Side-chain substitutions in a minibinder against HU-beta

The surface in question belongs to the bacterial DNA-binding protein HU-beta. It runs along the helices at the start of the chain and onto the neighboring strands, mixing hydrophobic side chains with charged ones. The binder is a helical miniprotein of 83 residues.

Target sequence: MTKKELSEKLSVEFGSTKSEAEKMINFIFEEMTDALVKKDEVSIAGFGKFVTSERAARDGVNPATGAKIKIPATTVAKFKVAKQLKDAVAK

Starting binder: SSSSSSSSVILAFIELLMEFMLNLIANKKAKIKSIRTAIRIIRRFIRYLRRKARRNPRAARLLRQAQRNLRRARRQARRKAAQ

Folding the sequences together gives this model.
């Protein structure tokens, strides 16, 4: 299911335009993105939790040259599936 | 295949969005444009929830929550506009 398809379903349900429905969906994802950028969590009861994880800086090698390189610390986004959603998918 | 369960799903979706918008309204660093967008969305939710509230107690509860959040969001937008 694409964002466009979800917008169409939502517009029918609310009696809104497709553009208004798409703005509501975009608002959700923009707010979630802003929270994760600040390293806050986004919890959706019964669905799951979006979190950030820190990955430490480490030493590595350039696979093309064999040269030693520094791999910098980074933050990654993760999704932790709620049990209710896991059970629904697994049946 | 999906008639009455569509209403239940939409109410759950509204409840989740209201939670996000409540957090936004409480955030001192929220941008005024984000709060104004939340106001428009809450007003759309209120319109939908009014249609459902007579027959659905969950919709009636969410309607009251949406009205409270709308008042709160309008106050926050006025404060930020006065800065």
């Amino acid at each position: 299911m694409t964002k466009k398809e979800l917008s169409e379903k939502l517009s029918v349900e609310f009696g809104s335009t497709k553009s208004e429905a798409e703005k509501m969906i975009n608002f959700i994802f923009e707010e979630m993105t802003d929270a994760l950028v600040k390293k806050d969590e986004v919890s959706i009861a019964g669905f799951g939790k979006f979190v950030t994880s820190e990955r430490a800086a480490r030493d590595g090698v350039n696979p093309a040259t064999g040269a030693k390189i520094k791999i910098p610390a980074t933050t990654v986004a993760k999704f932790k599936v709620a049990k209710q959603l896991k059970d629904a998918v697994a049946k | 295949s999906s008639s009455s369960s569509s209403s239940s799903v939409i109410l759950a979706f509204i409840e989740l969005l209201m939670e996000f918008m409540l957090n936004l309204i409480a955030n001192k660093k929220a941008k005024i444009k984000s709060i104004r967008t939340a106001i428009r969305i809450i007003r759309r939710f209120i319109r939908y929830l009014r249609r459902k509230a007579r027959r659905n107690p969950r919709a009636a509860r969410l309607l009251r929550q949406a009205q409270r959040n709308l008042r709160r969001a309008r106050r926050q937008a006025r404060r930020k506009a006065a800065q």

All structures and binding outcomes here are computational estimates, and none has been measured. Each variant is compared with the parent sequence, meaning the best design so far, and its substitutions are kept only if it improves on that parent. Substitutions always refer to the binder. The first parent is the starting binder, which has no reliably predicted position on the target.

In the calculations, S6D with E19S appears to be neutral for binding. The pair adds a negative charge near the start of the binder's first helix and removes one farther along. Neither parent nor variant docks convincingly, so there are no contacts to compare, and the parent stays.

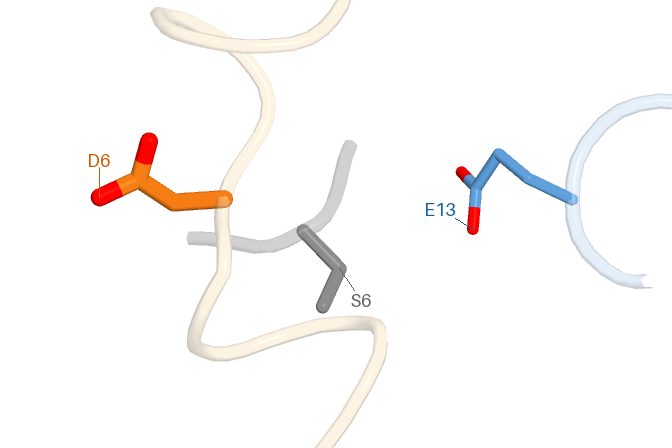
S6D is shown near target E13, with the old side chain in gray, the new one in orange and target residues in blue, as in all the close-ups. Only one of the repeated predictions is pictured each time, with dashes for its possible hydrogen bonds; the discussion ignores those that don't recur across predictions.

It would seem that I14E with Y48F leaves predicted affinity lower. A hydrophobic residue in the first helix becomes an acid, and a tyrosine in the second loses its hydroxyl. With no dependable complex, the cause remains open.

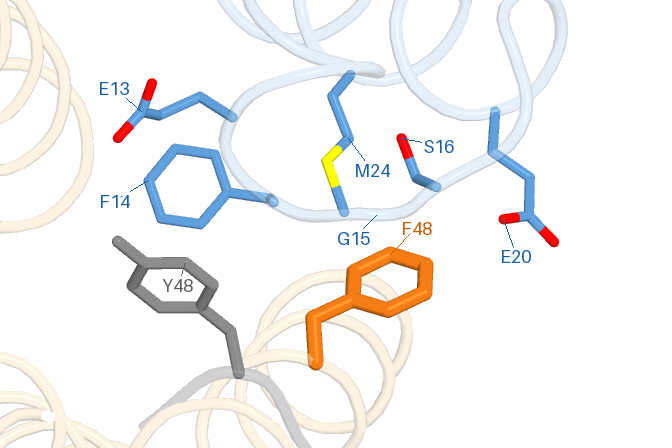
Y48F is shown with target E13, F14, E20 and M24.

After I14T, R44Y and F45K, the modelled affinity is lower. Two hydrophobic side chains turn polar or charged, which could remove useful packing surface, but the placement is too uncertain to confirm this.

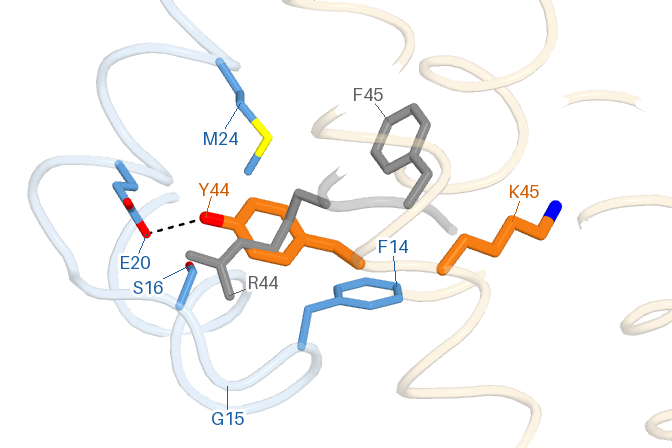
R44Y and F45K are shown with target F14, S16, E20 and M24.

For I10F with R51W, the computed binding verdict is neutral. Putting a large aromatic group on each helix still produces no well-defined complex, and neither is kept.

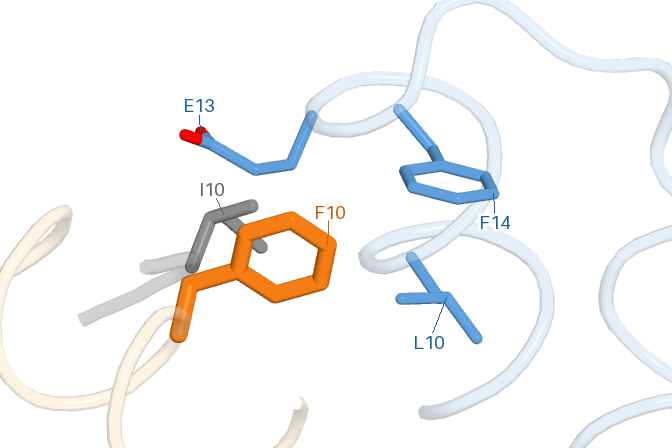
I10F is shown with target L10, E13 and F14.

The predicted effect of L17K, R44E, F45H and Y48W on binding is negative. The set adds a charge to the first helix, reverses one on the second and exchanges two aromatic rings. No trustworthy contacts are available to separate these effects.

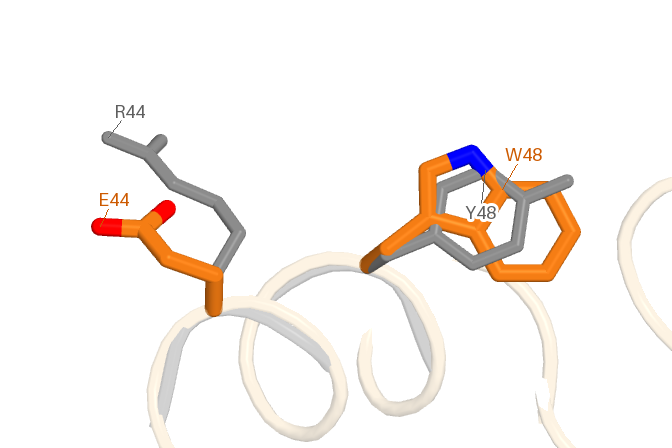
R44E and Y48W are shown with the old binder laid onto the new pose and no target residue near enough to draw.

According to the models, I10V, L16F and F20V together appear to boost binding. A well-defined complex now emerges. Binder V10 rests against target E13 and F14, while binder F16 settles among target I28, M32, I44 and F47. Binder V20 lies beside it on target I28 and M32. A plausible reading is that the ring at position 16 fills a hydrophobic hollow between helix and strands, although no substitution is tested alone. All three enter the parent sequence.

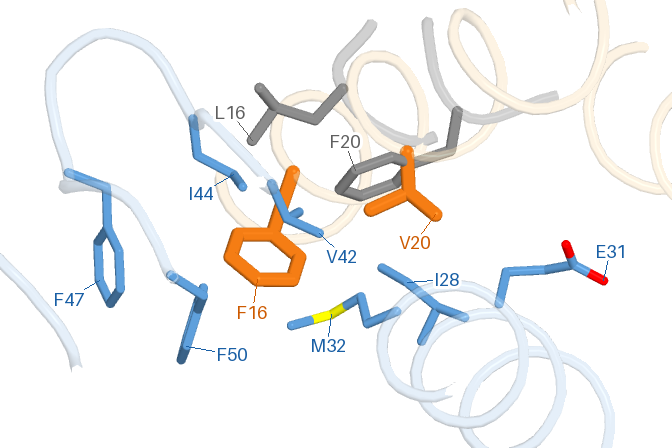
F20V and L16F are shown with target I28, E31, M32, V42, I44, F47 and F50.

F16E with L24I would seem to leave predicted affinity far lower. In the parent, binder F16 occupies the hollow and binder L24 lies against target F27 and E31. The variant has no reliable placement. Burying a carboxylate among hydrophobic side chains is costly, so F16E is the likelier cause, though the altered branching at position 24 may contribute.

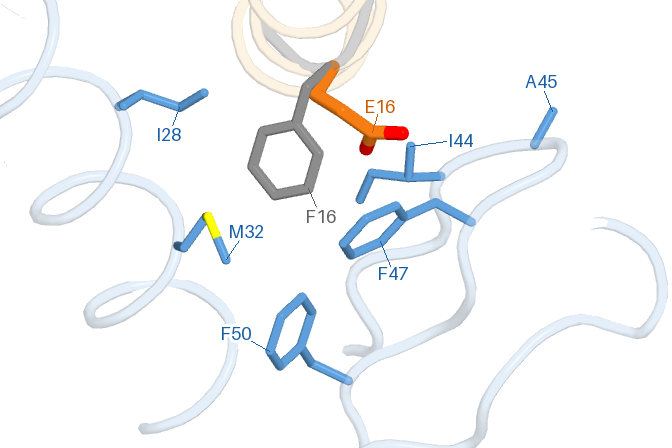
F16E is shown with target I28, M32, I44, F47 and F50, with the variant laid onto the earlier design's pose.

After S7R, V9Y, L24N and Y48L, the expected affinity is lower, and the docking becomes uncertain. Binder S7 and V9 only graze the target in the parent. Binder Y48 does more, lying against target E13 and F14 and hydrogen bonding to E13. Leucine cannot make that bond, and asparagine at position 24 is a poor hydrophobic partner for target F27, so either change could explain the decline.

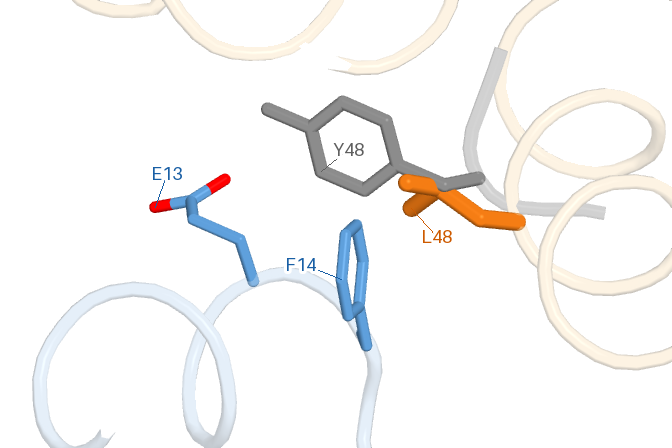
Y48L is shown with target E13 and F14.

Looking at S6D, T37Q and R44M, the predicted verdict is unfavorable. In the parent, binder S6 brushes target E13 and binder T37 leans on target F27. Binder R44 packs against target F14 and M24 and forms a salt bridge with target E20. Methionine keeps a long flexible chain but lacks the charge, which may be why the variant no longer docks reliably.

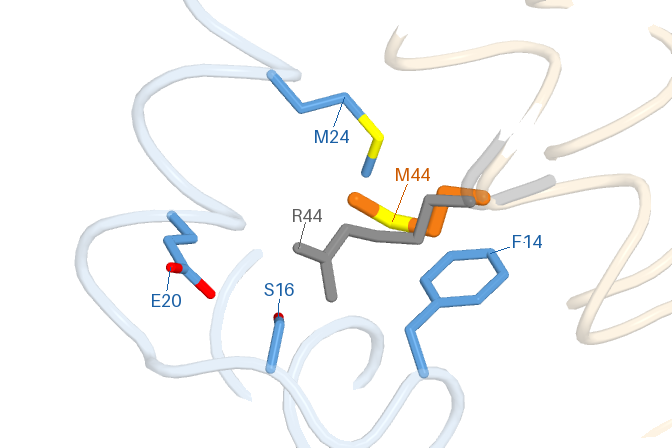
R44M is shown with target F14, S16, E20 and M24.

The modelled effect of F16Q, L24M, S34F and T37E on binding is strongly negative, and no settled complex remains. Glutamine is uncharged, but its amide still needs hydrogen-bond partners that the hollow around binder F16 is unlikely to offer. The other three substitutions all fall at positions near target F27, so the blame may be shared.

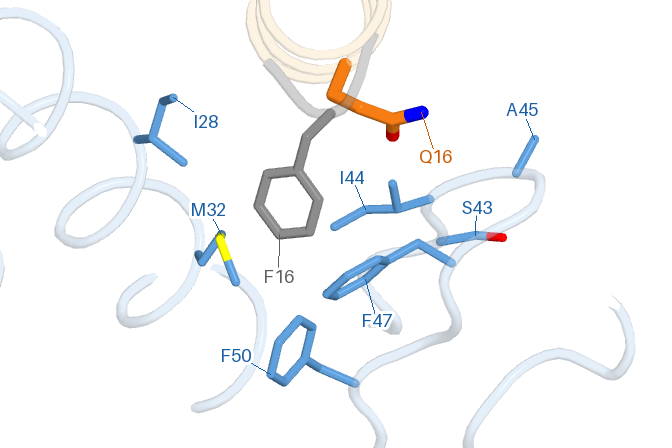
F16Q is shown with target I28, M32, I44, F47 and F50.

In the calculations, L24F, R44D and K52L appear to compromise binding severely, leaving the binder's position unresolved. Binder K52 has no consistent contact to lose. R44D, however, puts an acid where arginine pairs with target E20, probably turning attraction into repulsion. The bulkier ring at position 24 could also crowd target F27 and E31.

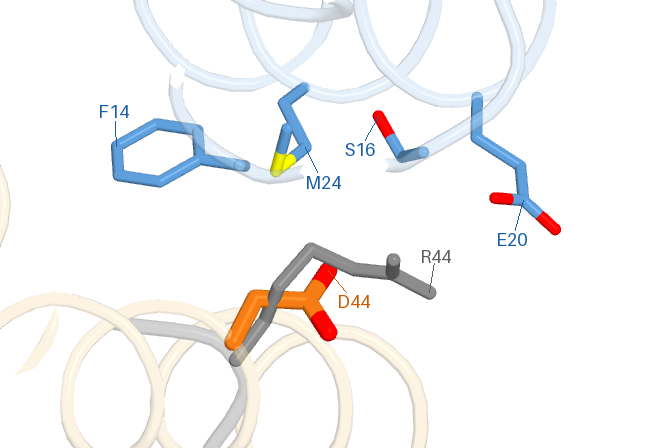
R44D is shown with target F14, S16, E20 and M24.

It would seem that S6D, E19S, N23Q and T37Q leave predicted affinity higher. Where binder S6 only brushed target E13, D6 forms a salt bridge with target K9, despite sitting close to the like charge of E13. Binder N23 only skimmed target E41, whereas the longer Q23 lies against target V42 and hydrogen bonds to the backbone of target S43. Binder S19 and Q37 keep their predecessors' contacts with target I44 and F27, respectively, and binder F13 gains one with target M24.

All four substitutions are carried forward. The new polar contacts may account for the gain, although S6D with E19S made no predicted difference in the starting binder. The success of a set containing S6D and T37Q also points toward R44M as the earlier liability in their company.

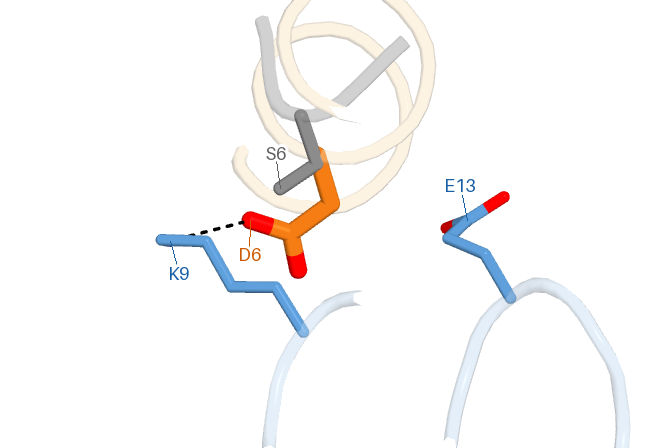
S6D is shown with target K9 and E13.

After L17A and Q37K, the computed affinity is much higher. Both positions keep their partners, with binder A17 on target I28 and binder K37 on target F27. The gains appear elsewhere, as binder V9 reaches target M1, binder M21 reaches target I28 and binder F45 reaches target M24. Trimming leucine to alanine may let the helices seat more closely, but the lysine's contribution cannot be separated out. Both join the parent sequence.

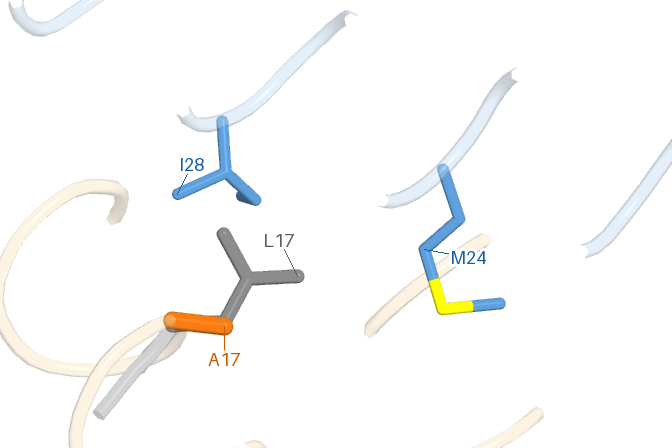
L17A is shown with target M24 and I28.

For F13R, I14R, S34H and K52N, the predicted verdict is very unfavorable, with no dependable docking. In the parent, binder F13 nestles among target L6, L10, M24 and I25, and binder I14 lies against target F14. Two arginines would bring charge into this hydrophobic area. They seem likelier causes than the changes at binder S34 and K52, which hardly reach the target.

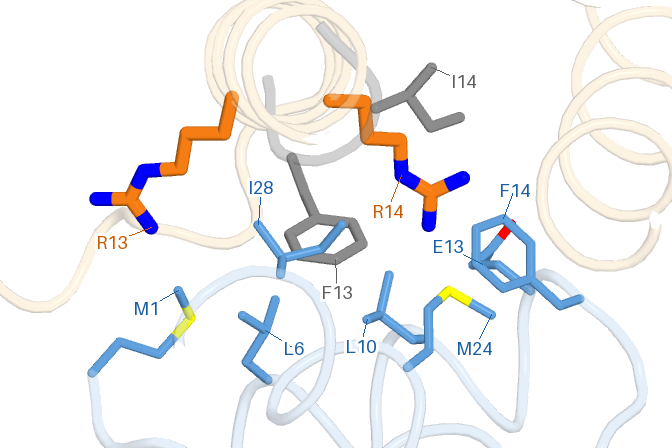
F13R and I14R are shown with target L6, L10, E13, F14 and M24, with the variant laid onto the earlier design's pose.

The expected effect of I14H with S34A on binding is negative. Alanine at position 34 grazes target F27 and E31 just as serine does. Histidine at position 14 fails to hold the isoleucine's contact with target F14, and binder F13 loses touch with target M24. This suggests that position 14 needs a hydrophobic side chain, in keeping with the poorer predictions for variants carrying glutamate, threonine or arginine there.

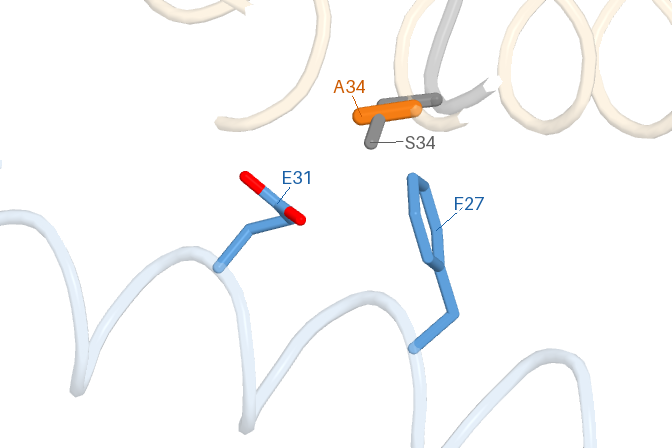
S34A is shown with target F27 and E31.

According to the models, F16W, Q23A and K37R appear to compromise binding greatly. Tryptophan at position 16 still touches target I28, M32 and I44 and picks up F29, but it loses target F47 and F50, suggesting that the larger ring fits the hollow differently. Alanine at position 23 gives up the hydrogen bond to the backbone of target S43, while binder R37 stays on target F27. Binder S19 now bonds to that backbone and binder V20 reaches target E31, evidently without making up the loss.

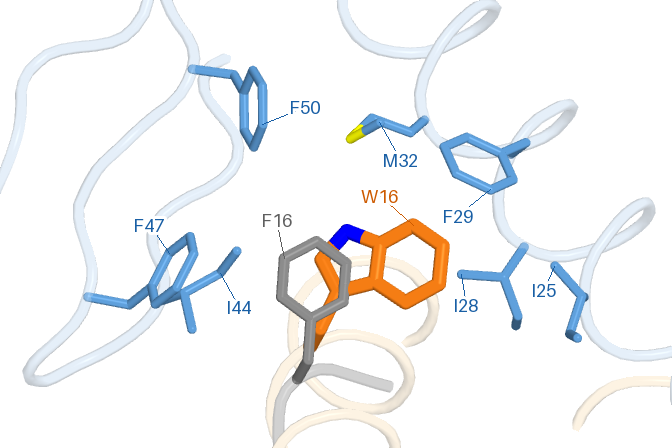
F16W is shown with target I28, F29, M32, I44, F47 and F50.

V20F with K37R would seem to leave predicted affinity about where it was. The restored phenylalanine at position 20 adds target E31 and V42 to the valine's partners, I28 and M32, and binder S19 gains a hydrogen bond to the backbone of target A45. In exchange, binder F16, M21 and L24 lose contact with target I28, F27 and E31, respectively. The gains and losses apparently cancel, and the parent stays. Binder R37 again rests on target F27, making K37R an unlikely main cause of the previous variant's decline.

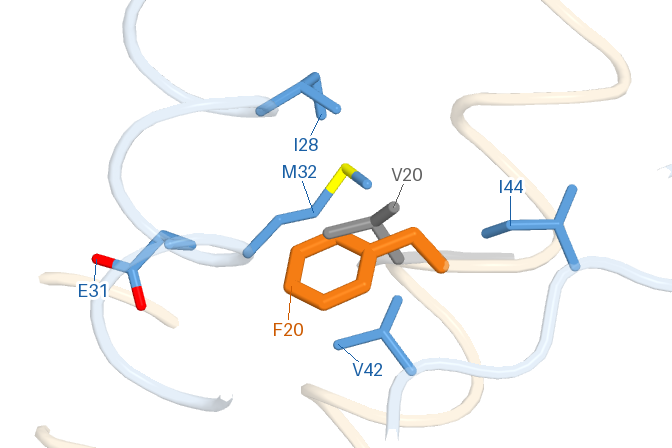
V20F is shown with target I28, E31, M32, V42 and I44.

After F13D, L24W, S34P and R44I, the modelled affinity is far lower and the complex is poorly defined. Aspartate puts a charge in the hydrophobic site that binder F13 fills, so both signs of charge have now fared badly there. Other causes are possible: tryptophan may crowd target F27, proline may disturb the binder's second helix, and isoleucine may not reproduce the packing of binder R44 against target F14.

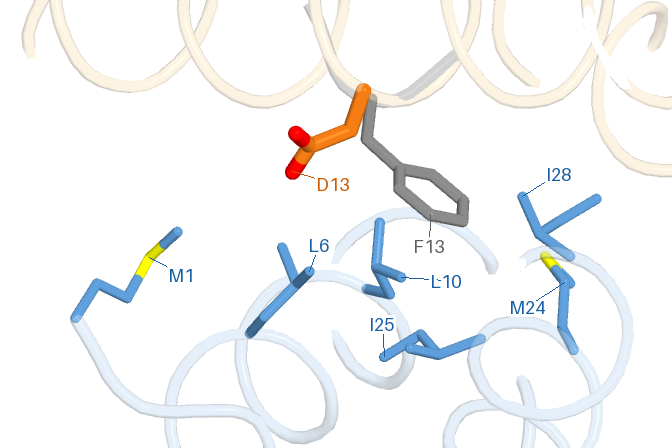
F13D is shown with target L6, L10, M24 and I25, with the variant laid onto the earlier design's pose.

Looking at V20L, S34V, I41K and R44I, the computed verdict is strongly unfavorable, and the docking is again unreliable. Binder I41 lies against target M24 and F27 in the parent, so lysine would bring charge onto a hydrophobic patch. Binder R44 is also lost once more. V20L seems a weaker suspect, since both valine and phenylalanine are accommodated against target I28 and M32, and binder S34 is only at the fringe.

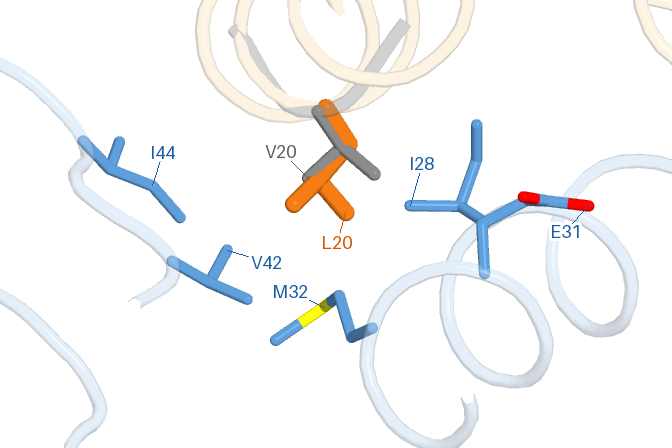
V20L is shown with target I28, E31, M32, V42 and I44, with the variant laid onto the earlier design's pose.

The best design overall carries S6D, I10V, L16F, L17A, E19S, F20V, N23Q and T37K. It has a well-defined modelled interface and is predicted to bind far better than the starting binder.

Final binder: SSSSSDSSVVLAFIEFAMSVMLQLIANKKAKIKSIRKAIRIIRRFIRYLRRKARRNPRAARLLRQAQRNLRRARRQARRKAAQ

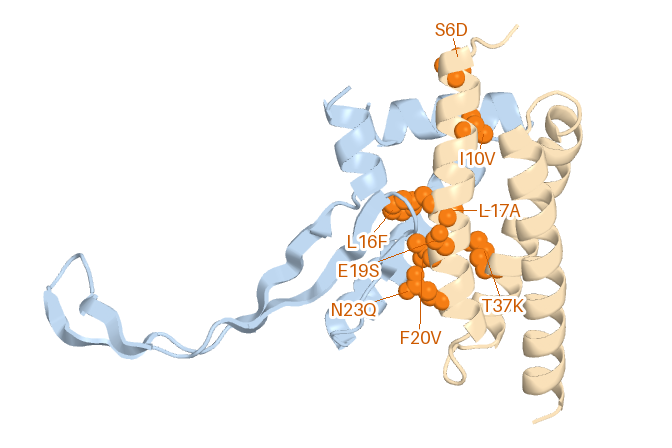
The whole final complex is shown with the target in pale blue, the binder in pale orange and the side chains that differ from the start as orange spheres.

For this target, the predictions favor a hydrophobic face built around two phenylalanines in the binder's first helix. Binder F13 sits among target L6, L10, M24 and I25, and binder F16 among target I28, M32, I44, F47 and F50. Between and beyond them, the favored pattern is a small alanine at position 17, valine or phenylalanine at 20 and leucine at 24. Binder V10, I14, R44, F45 and Y48 surround target F14, while binder M21, L24, A38, I41 and a long basic residue at 37 cover target F27.

Polar contacts are favored at the edges. Binder D6 pairs with target K9, binder Q23 reaches the backbone of target S43, and binder R51 bonds to the backbone of target E13. Binder R44 is worth keeping even though its salt bridge is absent from the final model, because every variant replacing it is predicted to bind less well.

The predictions argue against charged or polar residues at binder positions 13, 14, 16 and 41, against replacing L24 or Y48, and against enlarging F16 to tryptophan. Because every variant combines substitutions, these preferences for individual positions remain inferences.